The target is competence protein J (ComJ) from Pseudomonadota, possibly a single domain of it.

Target sequence: MATTVGLEVSYGQLAVFASSLKQPFNDWTDQHVSQGFAWRPGSVSFRTMVEAGRHSIEIDVANHVGAIHADVVRVIEVPFESPADGAVEVGSIAETVPLSLPPGSFLLRCEFLQPAGGAGERVRLTFAKKDAPRFAVVRADPELSASGELLTTAQPAPG

Starting nanobody, numbered sequentially along the chain: DVQLVESGGGLVNPGGSLRLSCAASGRTISNYAMGWFRQAPGKEREFVVAILADGTTYDAVSLEGRFTISRDNAKNTVYLQINSLRPEDTAVYYCASAERDLYGFSSASLMYDYWGQGTLVTVSS

Computed backbone of the complex, before any changes:
Amino acid sequence: MATTVGLEVSYGQLAVFASSLKQPFNDWTDQHVSQGFAWRPGSVSFRTMVEAGRHSIEIDVANHVGAIHADVVRVIEVPFESPADGAVEVGSIAETVPLSLPPGSFLLRCEFLQPAGGAGERVRLTFAKKDAPRFAVVRADPELSASGELLTTAQPAPG
Amino acid sequence: DVQLVESGGGLVNPGGSLRLSCAASGRTISNYAMGWFRQAPGKEREFVVAILADGTTYDAVSLEGRFTISRDNAKNTVYLQINSLRPEDTAVYYCASAERDLYGFSSASLMYDYWGQGTLVTVSS
Repeated sequence: MATTVGLEVSYGQLAVFASSLKQPFNDWTDQHVSQGFAWRPGSVSFRTMVEAGRHSIEIDVANHVGAIHADVVRVIEVPFESPADGAVEVGSIAETVPLSLPPGSFLLRCEFLQPAGGAGERVRLTFAKKDAPRFAVVRADPELSASGELLTTAQPAPG
Repeated sequence: DVQLVESGGGLVNPGGSLRLSCAASGRTISNYAMGWFRQAPGKEREFVVAILADGTTYDAVSLEGRFTISRDNAKNTVYLQINSLRPEDTAVYYCASAERDLYGFSSASLMYDYWGQGTLVTVSS
């Protein structure tokens, strides 16, 4: 099922997290900034292409991730464990929207698409069921430096 | 033109305390994120502590609360109080300022736009 939500991104980050987390956002180190994401169990923050602004977020729950389209400029994949109650949030510091997922293990693919004229920023989030999902910067842009091992832990941002 | 000038470094004994100052010009520090970083010889630059425009502070968990940031808006100066000094605290300490508020990014040196020259703190036995 695919849905599209609009939300205002602030502070250069888009987050996906379990609704039950009291401190849902992540503290970014230099390595997190360079690789484009900060991740811990139950919470991921993705660095956005612009620091602030209206984003159109397409969200899909699928059996597999698909081909990466020609208009995609950044692709990051991380594990995401959906909680037993399926209660997840997508958003930024300024604004979050609820999302209901089936419980279980997913590969979460975050795709940043090339903006189309004045239409604003476009992001696609795909949750694909997978037993052993991996971390990957599948497609990097000039703002990222994904050399070496990825940092796959983060501390919660204080609150 | 934004300038940050650190002072107050020097030689101190283990267990001692030291207060570093960062005098700013070219901006009003209460409107911006201000941070302290340090770099020991041969090591990567390390986050110490930051204060955001709204007064919220962040400190490195590994430093166990021994480092406190404060500011004096009338003097346009940021301070770093260092307590219970240890030999591993020996480093050059840098003051930094960001153009924007850094919610969630306070530990990332790449997000700071202006840097001071640093002041050396040496902790000896």

All structures and binding outcomes described here are computed predictions, not measurements.

The first candidate carries p.Asp101Met in the binder's CDR3, where the aspartate rests against target Tyr11. The edit is predicted to be neutral for binding and is not kept. Methionine makes the same contact, suggesting that the negative charge is dispensable.

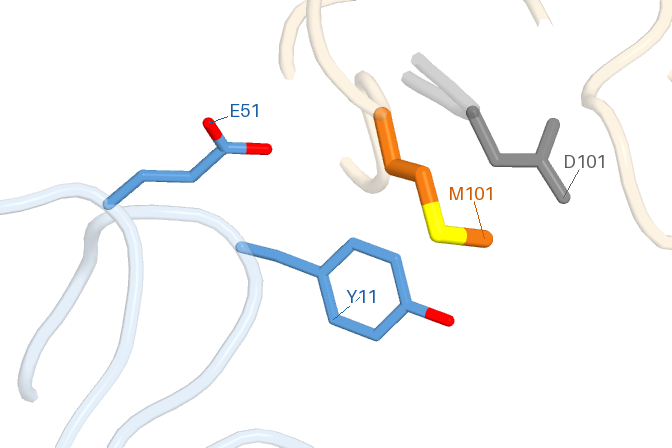
p.Asp101Met near target Tyr11 and Glu51, with the old side chain in gray, the new one in orange and target residues in blue. Here and below, any dashes link polar atoms that lie close in one sampled model; the text follows the consensus of the predictions, so the two can differ.

The edit p.Phe105Leu replaces a CDR3 ring that contacts target Gly12, Gln13, Trp28 and Val33. This binder is a weaker predicted hit than the baseline and is set aside. It has no reliable placement, perhaps because leucine's shorter, branched side chain fits the site poorly.

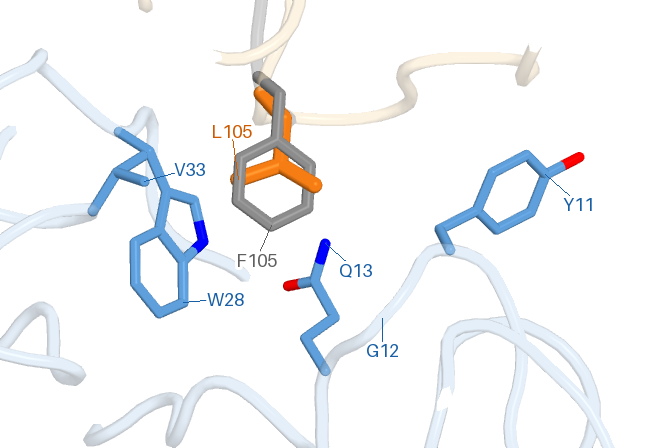
p.Phe105Leu with target Tyr11, Gly12, Gln13, Trp28 and Val33.

In p.Phe105Met/p.Met111Trp, the same phenylalanine changes along with a CDR3 methionine that touches target Val33. Once the pair is introduced, the modelled interaction weakens, so the baseline stands. The binder's position is uncertain; tryptophan may be too bulky, but the two effects cannot be separated.

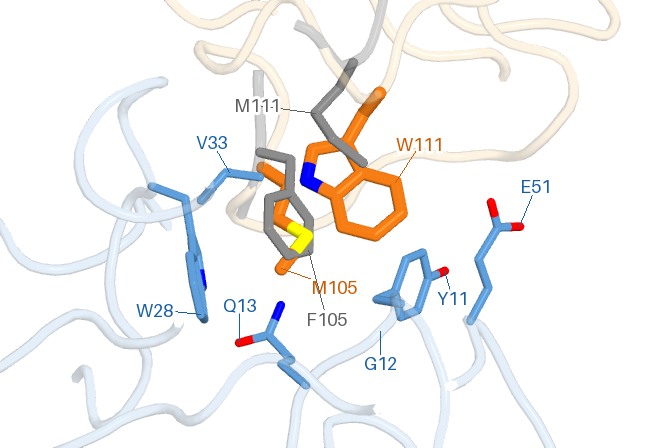
p.Phe105Met/p.Met111Trp with target Tyr11, Gly12, Gln13, Trp28, Val33 and Glu51.

The candidate p.Tyr103Trp/p.Phe105Leu also alters binder Tyr103, which lies against target Tyr11, Phe25 and Ile93 and hydrogen-bonds to Gln13 through its backbone. Incorporating both edits is expected to reduce affinity, and neither is kept. No clear binding mode emerges. Because the leucine is unfavorable alone, this says little about tryptophan.

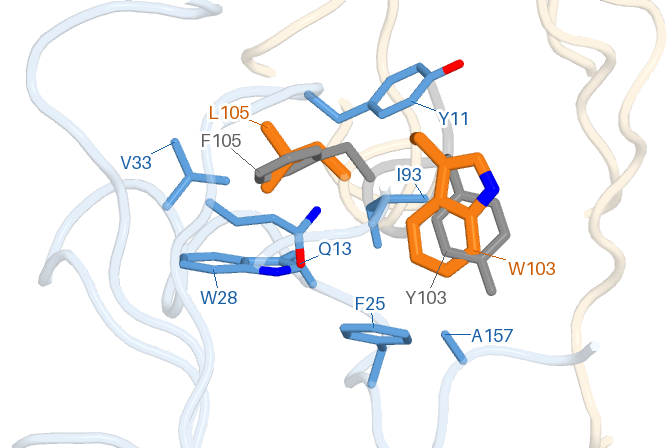
p.Tyr103Trp/p.Phe105Leu amid target residues including Tyr11, Phe25, Trp28 and Ile93.

The pair p.Asp101Gly/p.Tyr103Gly removes two side chains that contact target Tyr11. The binder is then predicted to hold on more loosely than the baseline, which stays in place. The complex is poorly defined, plausibly because glycines sacrifice packing and make the loop more flexible.

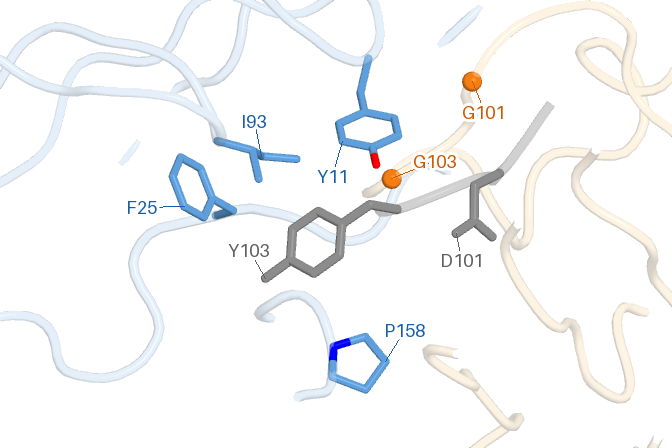
p.Asp101Gly/p.Tyr103Gly with target Tyr11, Phe25, Ile93 and Pro158.

The edit p.Gly104Asn adds a side chain where CDR3 forms a backbone-to-backbone hydrogen bond with target Trp28. It is strongly favorable for predicted binding and becomes the baseline. Asparagine retains that bond and reaches target Ala157, while binder Phe105 gains target Tyr11 and binder Tyr103 loses target Phe25. The new side chain probably fills unused space and may steady the loop.

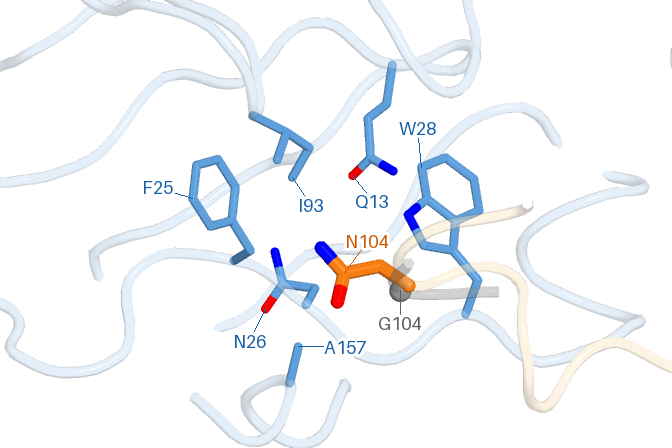
p.Gly104Asn with target Gln13, Phe25, Asn26, Trp28, Ile93 and Ala157.

Next, p.Tyr103Phe/p.Phe105Val changes the tyrosine on target Tyr11 and Ile93 and the phenylalanine spanning target Tyr11 to Gln13, Trp28 and Val33. This binder is a much weaker predicted hit than the baseline and is dropped. It cannot be placed with confidence. Valine is the more drastic change, though this candidate does not isolate it.

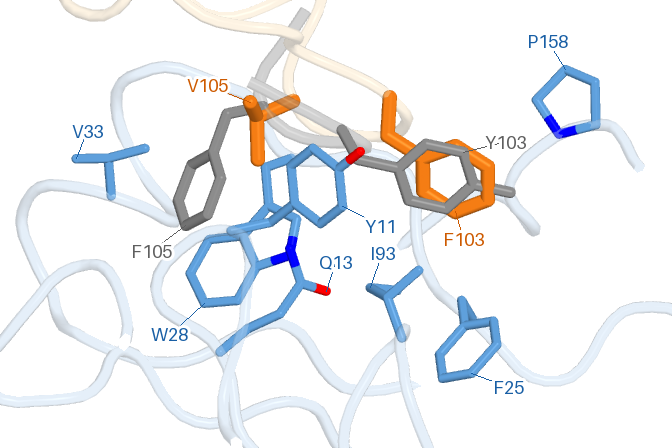
p.Tyr103Phe/p.Phe105Val amid target residues including Tyr11, Trp28, Val33 and Ile93.

The edit p.Ser109Lys replaces a CDR3 serine whose backbone and side chain both hydrogen-bond to target Asp30. Once it is introduced, the modelled interaction weakens sharply, and the serine stays. No dependable complex results, so an opposite charge beside the aspartate apparently does not guarantee a useful salt bridge.

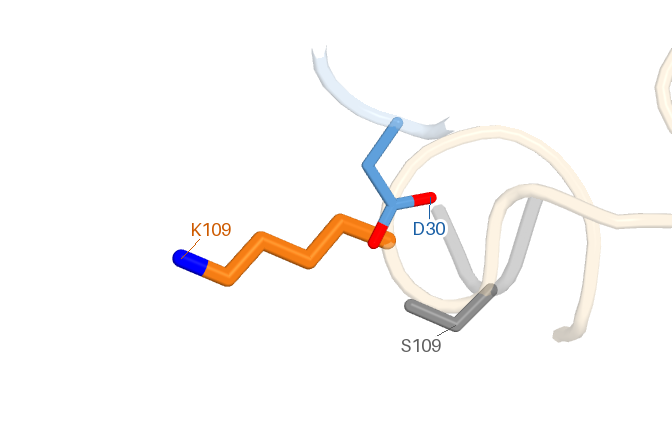
p.Ser109Lys laid onto the baseline pose beside target Asp30.

The pair p.Arg100Glu/p.Asp101Thr alters a CDR3 arginine now forming a salt bridge with target Glu51, and the aspartate on target Tyr11. Incorporating it is expected to reduce affinity greatly, and it is discarded. The binding mode is unresolved. Repulsion between the two glutamates is a plausible cause, although threonine may contribute.

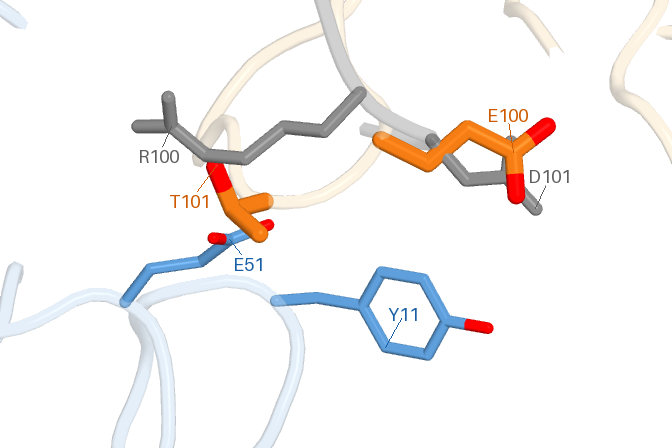
p.Arg100Glu/p.Asp101Thr laid onto the baseline pose with target Tyr11 and Glu51.

The edit p.Leu102Gly removes a CDR3 side chain that only grazes target Tyr11. Afterward, the binder is predicted to hold on far more loosely than the baseline, which is retained. Its placement is uncertain, and so slight a contact does not explain the loss. Leucine may instead support the loop's shape.

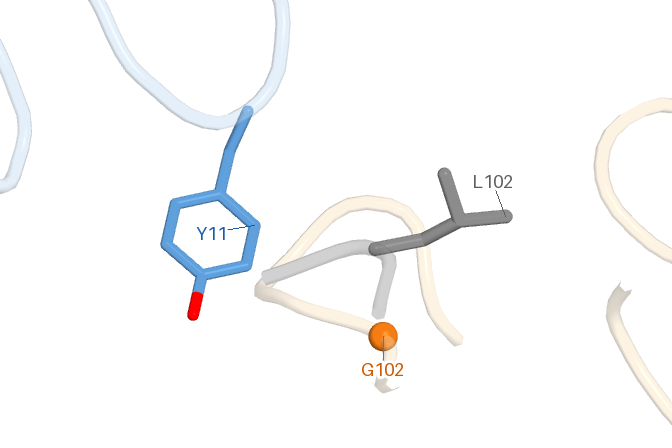
p.Leu102Gly beside target Tyr11.

With p.Ser109His, a ring replaces the serine bonded to target Asp30. The edit is strongly unfavorable for predicted binding and is not adopted. No trustworthy pose is found; the rigid, polar ring may be hard to accommodate here.

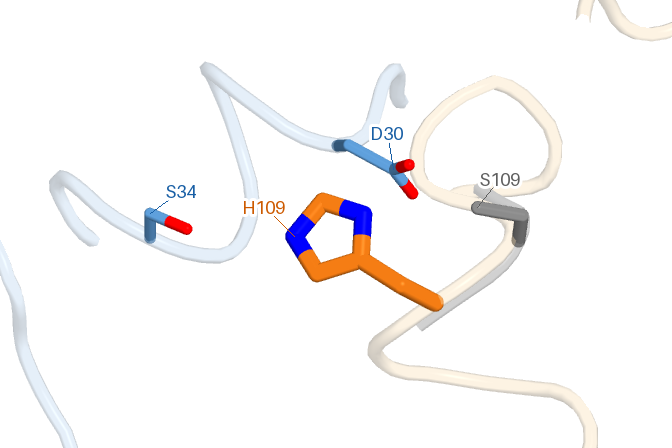
p.Ser109His laid onto the baseline pose with target Asp30 and Ser34.

The candidate p.Leu102Glu/p.Leu110Val changes the leucine skimming target Tyr11 and another CDR3 leucine, which rests on target Asp30 and bonds to it through the backbone. This binder is a much weaker predicted hit than the baseline and is set aside. Its position is undefined. Either the added charge or valine's branching near the backbone could be responsible.

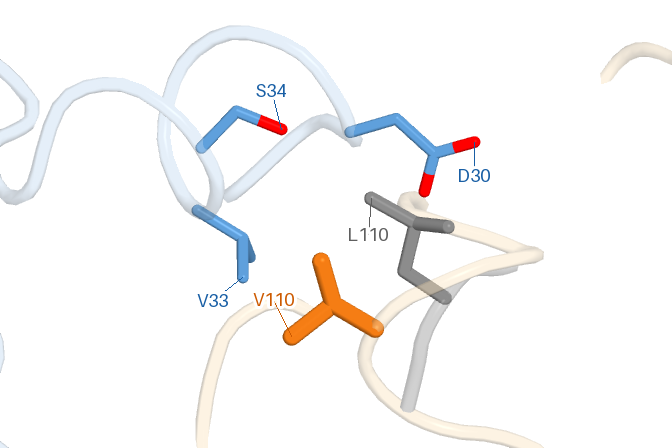
p.Leu110Val laid onto the baseline pose with target Asp30, Val33 and Ser34.

The pair p.Asp101Gln/p.Phe105Met replaces the aspartate on target Tyr11 and the phenylalanine that reaches target Tyr11 to Gln13, Trp28 and Val33. Once it is introduced, the modelled interaction strengthens greatly, and both edits enter the baseline. Glutamine keeps the Tyr11 contact and adds a backbone hydrogen bond to target Glu51, while methionine touches only target Trp28. Binder Arg100 loses its salt bridge, and binder Asn104 leaves target Ala157. Removing a negative charge near Glu51 and adding flexibility against Trp28 might help, but the contacts do not explain so large a gain, and neither edit can be credited alone.

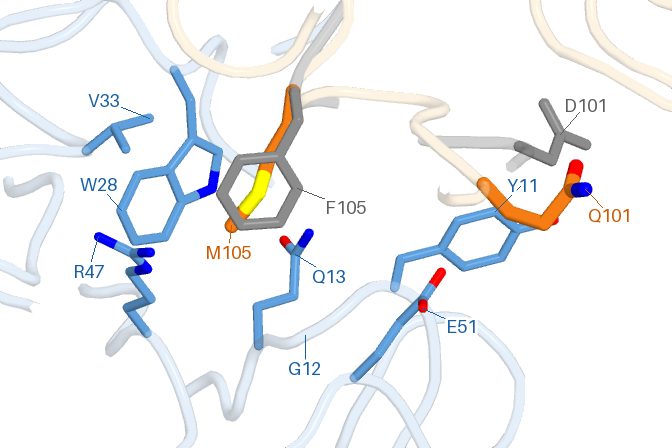
p.Asp101Gln/p.Phe105Met amid target residues including Tyr11, Trp28, Arg47 and Glu51.

The edit p.Tyr103Ile puts an aliphatic side chain in place of the ring on target Tyr11 and Ile93. Incorporating it is expected to reduce affinity substantially, so tyrosine stays. Isoleucine touches both residues, but the binder shifts, and its Tyr58 and Ser107 lose hydrogen bonds to target Asp27. A flat ring probably helps set the binder's orientation.

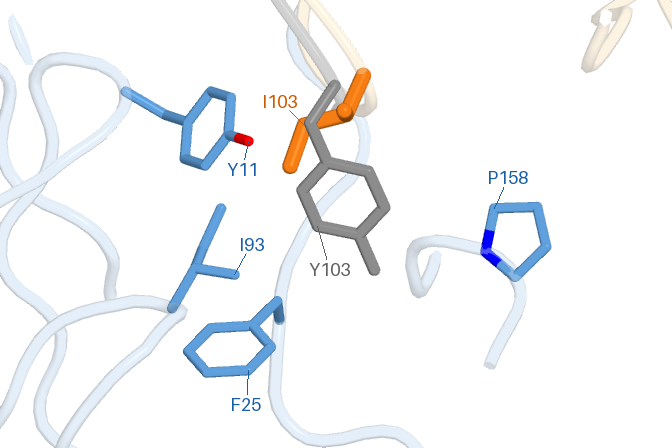
p.Tyr103Ile with target Tyr11, Phe25, Ile93 and Pro158.

The edit p.Tyr103Phe, now alone, removes just the hydroxyl from that ring. The binder is predicted to hold on about as tightly as the baseline, which is unchanged. Contacts with target Tyr11 and Ile93 persist, suggesting that the ring matters more than the hydroxyl. This also points to valine in the earlier p.Tyr103Phe/p.Phe105Val loss, albeit on a different baseline.

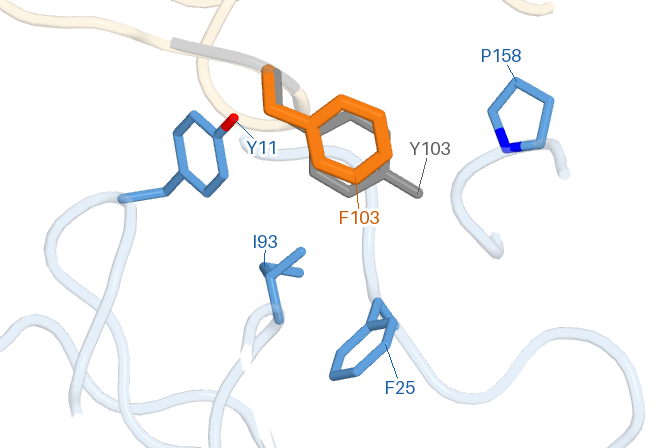
p.Tyr103Phe with target Tyr11, Phe25, Ile93 and Pro158.

The edit p.Met111Leu changes the methionine against target Val33. It is favorable for predicted binding and joins the baseline. Leucine keeps that contact, binder Ala108 trades target Asp30 for Val33, and Leu52 in CDR2 gains target Tyr11. The more compact side chain likely lets the loop settle closer around the valine.

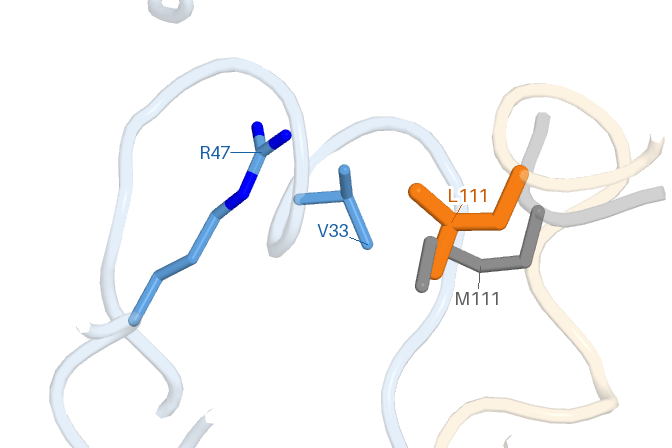
p.Met111Leu with target Val33 and Arg47.

The edit p.Ser109Met returns to the serine doubly bonded to target Asp30. This binder is a comparable predicted hit to the baseline and is not carried forward. Only the backbone bond remains, while binder Ala108 gains target Asp30 and binder Leu110 gains target Val33. This packing may offset the lost bond. Neither size nor loss of the hydroxyl therefore fully explains the lysine and histidine results, which also arose on an earlier baseline.

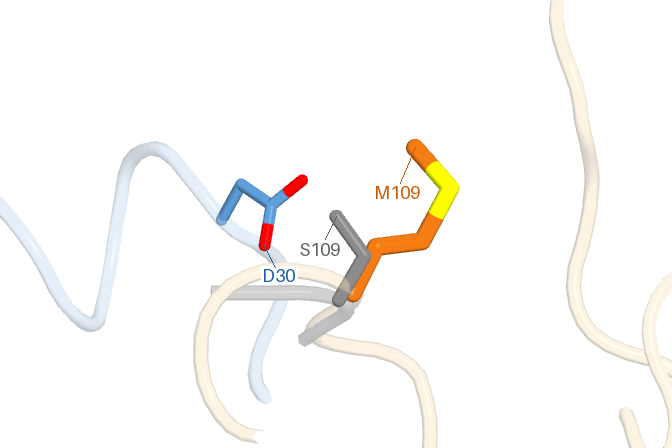
p.Ser109Met beside target Asp30.

The best design carries p.Asp101Gln/p.Gly104Asn/p.Phe105Met/p.Met111Leu. It has a confidently modelled interface and is predicted to bind far better than the starting nanobody.

Final sequence: DVQLVESGGGLVNPGGSLRLSCAASGRTISNYAMGWFRQAPGKEREFVVAILADGTTYDAVSLEGRFTISRDNAKNTVYLQINSLRPEDTAVYYCASAERQLYNMSSASLLYDYWGQGTLVTVSS

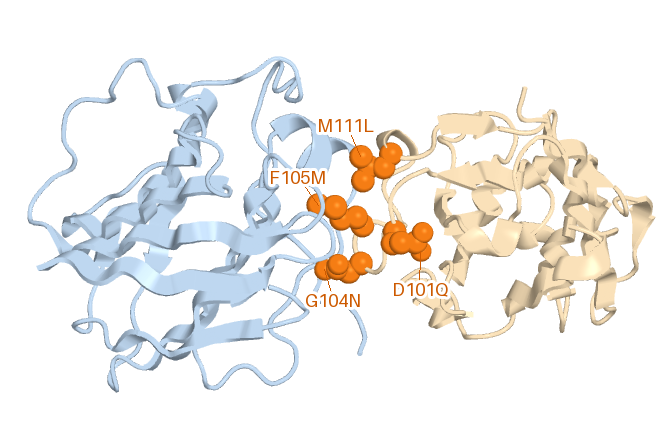
The final complex, with the target in pale blue, the binder in pale orange and the changed side chains as orange spheres.

Against ComJ, the predictions favor an interface carried mainly by CDR3. They favor tyrosine or phenylalanine at binder position 103 against target Tyr11 and Ile93, and leucine at 111 against target Val33. Asparagine suits position 104, where in the final model it hydrogen-bonds to target Gln13 and the backbones of Asn26 and Trp28. Glutamine at 101, on target Tyr11, and methionine at 105, on target Trp28, are favored as a pair.

The target's acidic residues supply polar anchors in the final model: Asp27 bonds to binder Tyr58 and Ser107, Asp30 to the binder backbone at 109 and 110, and Glu51 again forms a salt bridge with binder Arg100. Position 109 accepts serine or methionine, and leucine is best retained at 102. The predictions disfavor isoleucine at 103, leucine and probably valine at 105, lysine or histidine at 109, and glycine at 102. Acidic residues at 100 or 102 and tryptophan at 111 are also suspect, though each is tested only alongside another edit.